The target is a four helix bundle protein from a Marinimicrobia bacterium.

Target sequence: MASFKELEVFKLSVQYVKSIYQITKSYPKEEKYGLISQLRDAAIGIPPCIAESTGRRTANDRKHFIDIALASLYETHSQLIVSEALEYIAKERLNNAEPFIEKLKAKLIAYQNSIKDRPSST

Starting minibinder: MNVRLAKKALRTLREVLKAAIEAGDRELVRIVVSVYRTLVENMSESYRRDALRRLRRIWERMPRETRERPEFREVEELLRENQ

The structures and binding effects described here, however plausible, were computed rather than measured.

The first trial made T12V/L39G, replacing a hydroxyl with a methyl group in the binder's first helix and removing a side chain from its second. The starting design had no reliable placement on the target, so neither old residue had assignable contacts. The variant's predicted affinity decreased. It could not be placed either, so contacts offered no explanation, and the starting design remained the parent for the next trial.

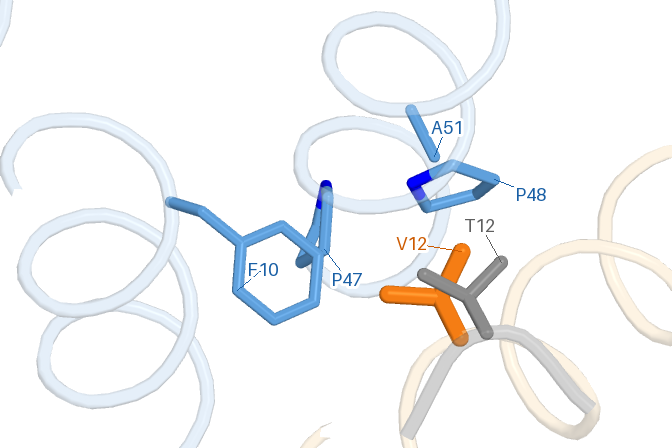
T12V near target F10, P47, P48 and A51, with the old side chain in gray, the new one in orange and target residues in blue. The close-ups each come from a single predicted structure, whose polar contacts are dashed; the text counts only contacts that most of the models share.

Next came L28F, which exchanged a second-helix leucine, also without defined contacts, for an aromatic residue. With this change, the binder's predicted affinity climbed sharply. The design now settled into a definite position, with F28 against target L7, F10 and K11. The broad ring probably supplied an anchor by covering two hydrophobic side chains and the carbon stretch of a lysine. This variant became the parent.

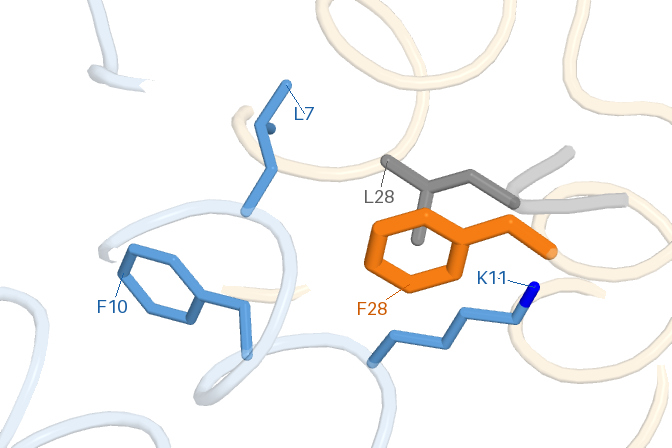
L28F beside target L7, F10 and K11.

K8M removed the charge from a first-helix residue that rested on target P48. Between parent and variant, neither emerged as the better predicted binder. Methionine lay against the same proline, suggesting that this contact needed only a flexible run of carbons, which both residues offer. The parent kept K8.

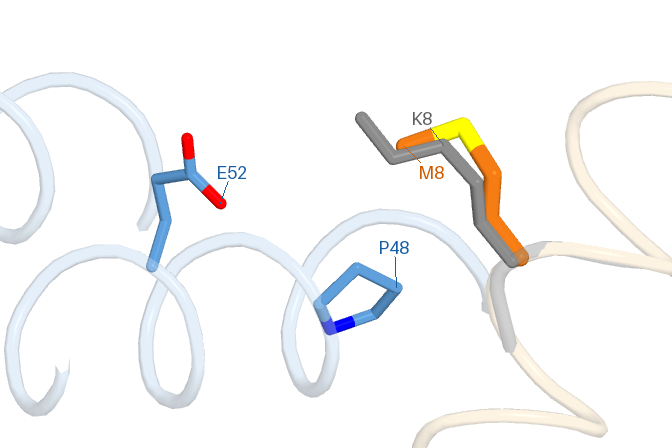
K8M with target P48 and E52.

T12I/L13V altered two neighbors in the first helix. Binder T12 had touched target F10, P47 and P48, while L13 had met target V14. The variant was expected to bind far less avidly than the parent. It no longer had a dependable position on the target. Enlarging one side chain and shortening the next may have spoiled a close fit, though this trial could not separate the two effects.

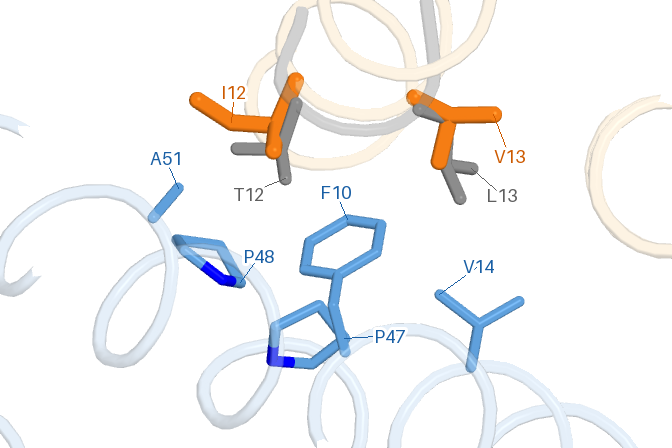
T12I/L13V among target F10, V14, P47, P48 and A51.

T12F/F28Q added a ring where threonine met target F10, P47 and P48, and put a polar amide in place of the ring covering target L7, F10 and K11. Introduced together, the changes were a major setback for predicted binding. No convincing arrangement of the complex remained. Losing the apparent anchor at binder position 28 was a plausible cause, but so was crowding at position 12.

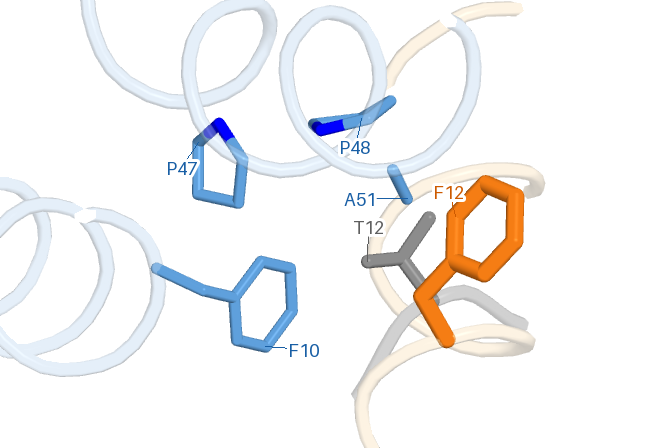
T12F with target F10, P47, P48 and A51.

T12I was then tried alone, again replacing the threonine beside target F10, P47 and P48. The computed verdict was strongly detrimental. Isoleucine retained target F10 and P48 but traded P47 for A51. Elsewhere, binder A9 left target I44, binder F28 left target L7, and binder E27 lost its salt bridge to target K11. A modestly bulkier, less polar side chain seemed to have shifted the whole binder. The parent kept its threonine.

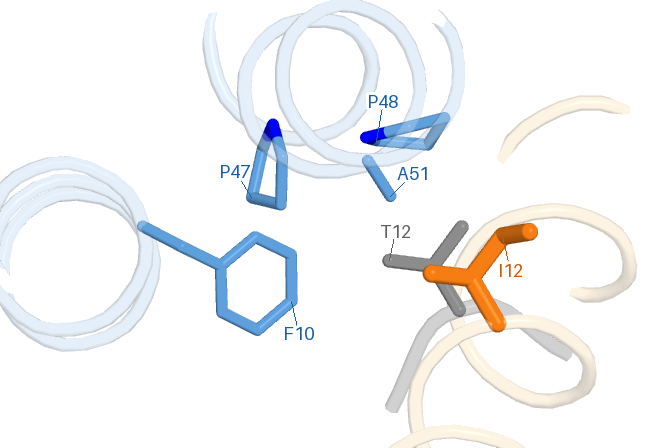
T12I alongside target F10, P47, P48 and A51.

I31L/S34D changed the second helix, where I31 lay against target V14 and Q15, and S34 only grazed target K18. The variant's predicted affinity increased. L31 held both earlier contacts and also reached K18, while D34 formed a salt bridge with that lysine, although binder F28 lost touch with target L7. Lysine offers both a hydrocarbon stem and a charged tip, so a leucine and an aspartate may have suited it as a pair. Neither was tested alone, and both passed into the new parent.

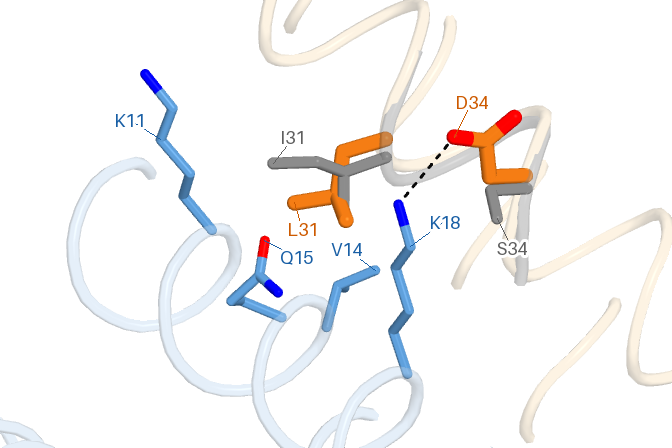
I31L/S34D facing target K11, V14, Q15 and K18.

L13Y/T38S enlarged the leucine that touched target V14 and trimmed the threonine that rested on target Y21. With these changes, modelled affinity fell steeply. Y13 turned to target I44 and P48, making a hydrogen bond to the I44 backbone, while S38 had no lasting contact. Binder N2 and L5 both lost target D41, and binder K8 lost target P48. The tyrosine may have displaced the start of the first helix, costing more than its hydrogen bond returned, though T38S could have contributed. Neither change was kept.

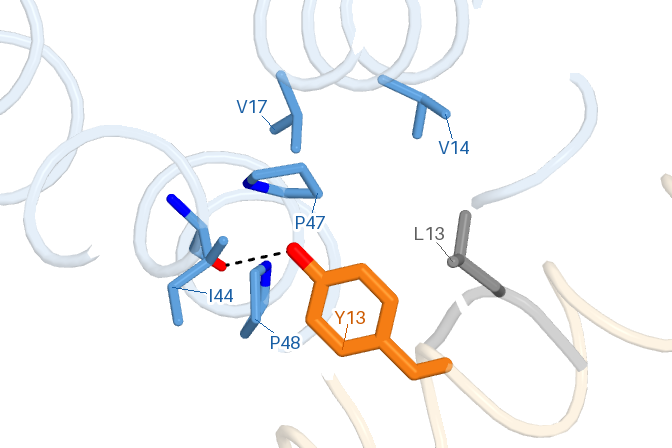
L13Y amid target V14, V17, I44, P47 and P48.

N42D put a negative charge on a second-helix residue that had been hydrogen bonded to target R40. Neither parent nor variant was clearly the better binder in the predictions. D42 made a salt bridge with R40 and both touched and hydrogen bonded to target Y21. Meanwhile, binder A9 lost target I44, and binder T12 lost target P47 and P48. Gains on one helix may have been offset by losses on the other, and the parent stayed as it was.

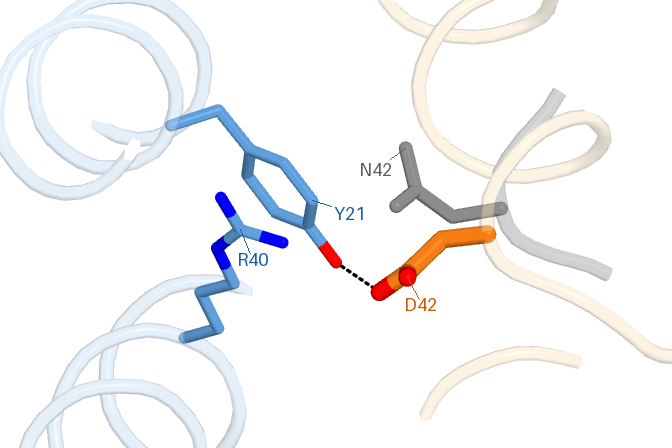
N42D beside target Y21 and R40.

In L5K/T38S, a lysine replaced the leucine lying on target D41 and I44, and a serine again replaced the threonine on target Y21. The variant was predicted to bind about as well as the parent. The new lysine touched I44 but formed no salt bridge with D41, and S38 stayed against Y21. Binder N2 and D34 gained packing against target D41 and K18, respectively, while binder T12 lost target P47. The pair was not adopted, but the tolerance of serine here pointed to L13Y as the likelier problem in L13Y/T38S.

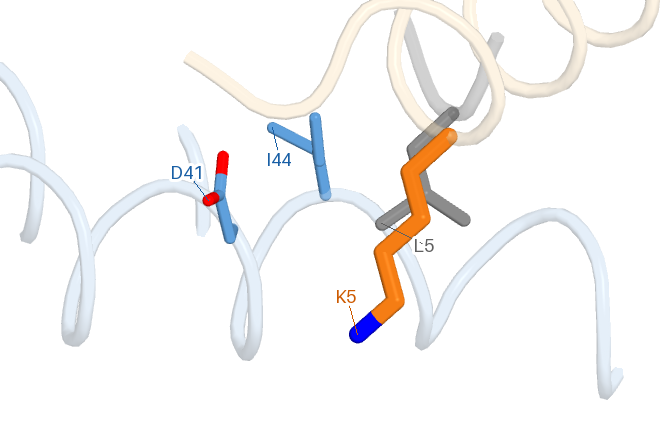
L5K near target D41 and I44.

N42D/M62F revisited the asparagine bonded to target R40 and also changed a loop methionine that made no consistent contact with the target. In this binder, the combination was neutral for predicted binding. F62 likewise found no steady partner, and D42 only brushed target Y21 and R40 this time, suggesting that its salt bridge did not form reliably. The parent was retained.

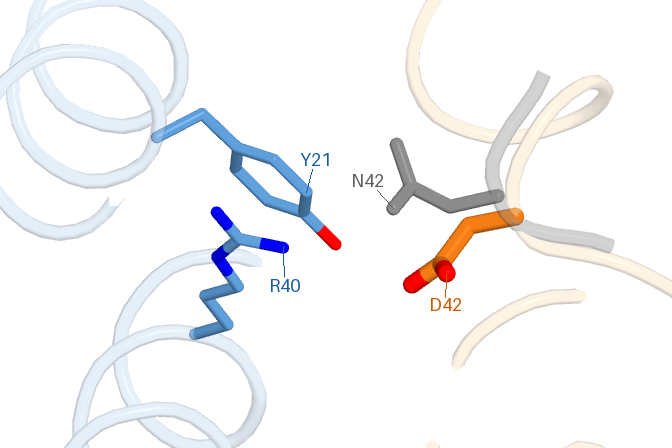
N42D with target Y21 and R40.

A9I/V35E enlarged an alanine that sat against target I44 and put an acid in place of a valine nestled among target V14, V17 and K18. The computed verdict was severely detrimental. The binder could no longer be positioned with any certainty. Despite the nearby lysine, burying a glutamate against two valines would probably be costly, because a charged group must give up its surrounding water. The isoleucine might also have been too large for its site.

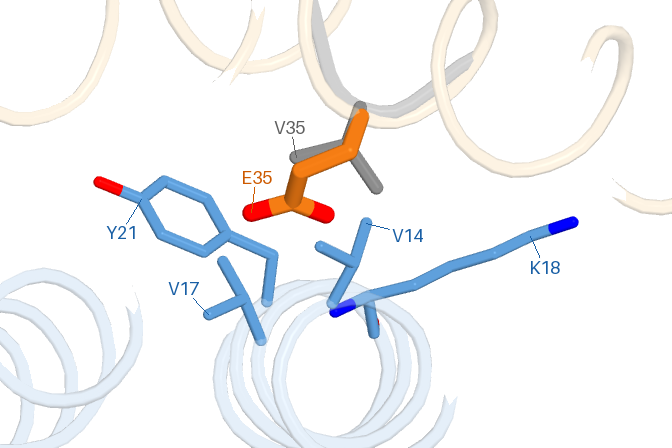
V35E, with the variant overlaid on the parent's pose, near target V14, V17, K18 and Y21.

L13G removed the binder side chain that met target V14 from the first helix. The variant's predicted affinity decreased greatly, and no trustworthy bound arrangement was found. Glycine probably left a gap at the interface, and its flexibility may also have weakened the helix. Together with the paired trials containing valine and tyrosine, this suggested that the site favored leucine's particular size and shape.

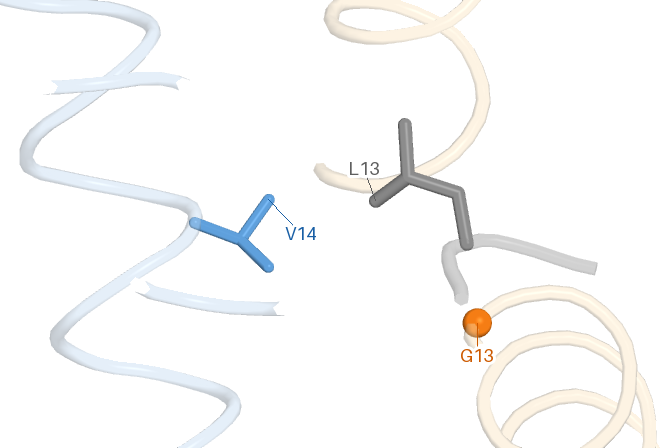
L13G, with the variant overlaid on the parent's pose, beside target V14.

L31Q placed a polar residue of similar size where leucine spanned target V14, Q15 and K18. With glutamine there, the binder's computed affinity dropped a long way. Q31 held only Q15. Binder F28 regained target L7, but binder A9 lost target I44 and binder T12 lost target P47 and P48. The same first-helix losses had accompanied the neutral N42D, so the missing hydrophobic cover over V14 and K18 was the likelier cause. The parent kept L31.

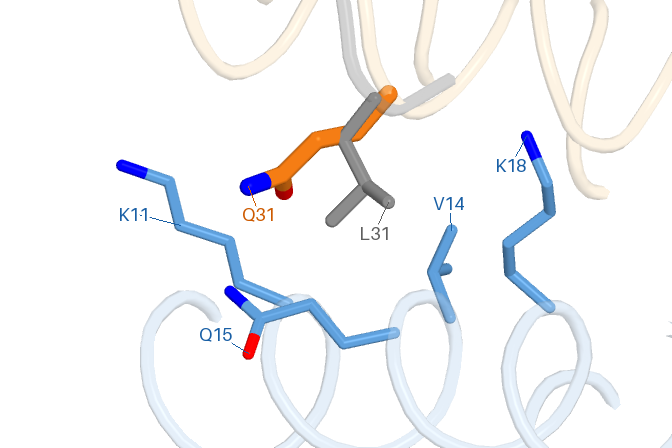
L31Q facing target K11, V14, Q15 and K18.

V16A/N42D shortened a first-helix valine that touched target F10 and again replaced the asparagine bonded to target R40. Of parent and variant, the better predicted binder was the variant. A16 still touched F10, and D42 made its salt bridge to R40 along with its packing and hydrogen bond to target Y21. Binder F28 gained target V14, while binder T12 lost target P47. Since N42D alone had been neutral in the same parent, V16A appeared to make the difference, by itself or in concert with D42. Perhaps the smaller side chain let the helices seat more comfortably. Both changes were carried forward.

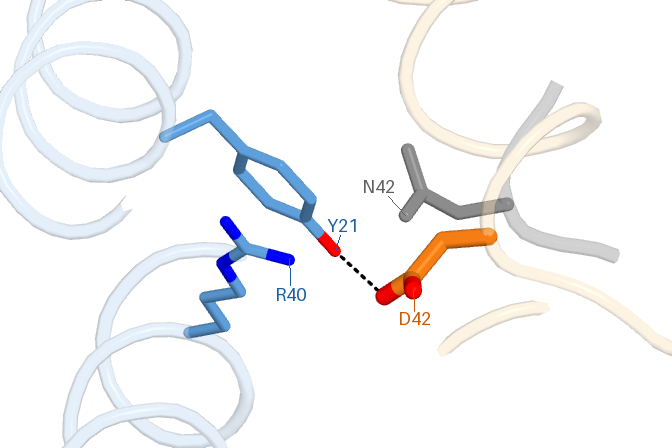
N42D next to target Y21 and R40.

T12Y/L39Y introduced two tyrosines, one where threonine now touched target F4 and F10, the other where leucine leaned on target Y21. The variant was expected to bind less avidly than the parent. Y12 reached target F4, P48, A51 and E52, hydrogen bonding to E52 but giving up F10. Y39 left Y21 for target V17 and I44. Binder A9 and D34 also gained packing on target P48 and K18, respectively. The added contacts did not explain the decline, though the departures from F10 and Y21 may have mattered. The pair was dropped.

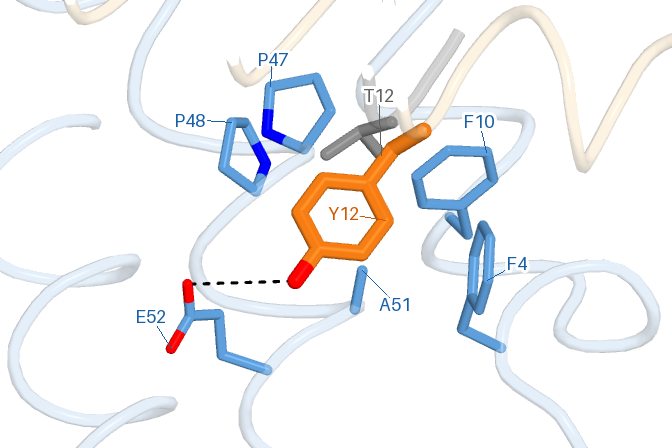
T12Y among target F4, F10, P47, P48, A51 and E52.

The best design overall carried V16A/L28F/I31L/S34D/N42D. It had a confidently modelled interface and was predicted to bind far better than the starting design.

Final sequence: MNVRLAKKALRTLREALKAAIEAGDREFVRLVVDVYRTLVEDMSESYRRDALRRLRRIWERMPRETRERPEFREVEELLRENQ

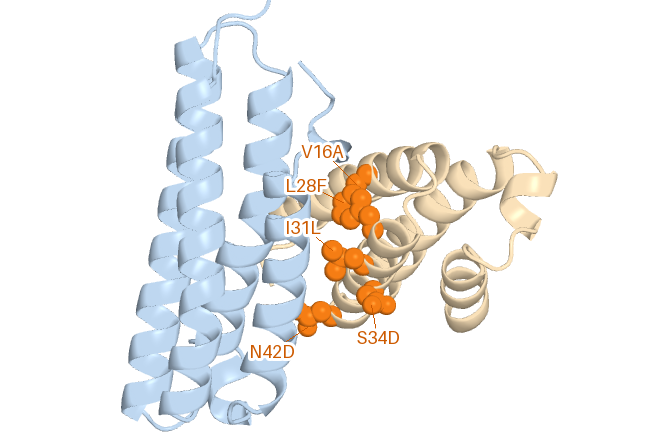
The whole final complex, with the target in pale blue, the binder in pale orange and side chains that differ from the start as orange spheres.

For this target, the predictions favored a hydrophobic center spread over two binder helices. That meant a phenylalanine at binder position 28 against target F10, K11 and V14, with leucines at 13 and 31 and a valine at 35 gathered around that same V14. Small side chains suited the first helix, where A9 met target I44, and T12 and A16 met target F10. Around this center, binder acids faced the target's positive charges: D25 paired with K11, D34 with K18 and D42 with R40, although D42 alone brought no predicted gain. Binder T38 and L39 completed the surface against target Y21.

The predictions tolerated the substitutions tried at binder positions 5, 8 and 62. They argued against extra bulk at 12, removing the side chain at 13 and making 31 polar. Less directly, through paired changes, they also disfavored a polar residue at 28 and a charge at 35. Designs fared best when new polar contacts were added around a hydrophobic center that stayed intact.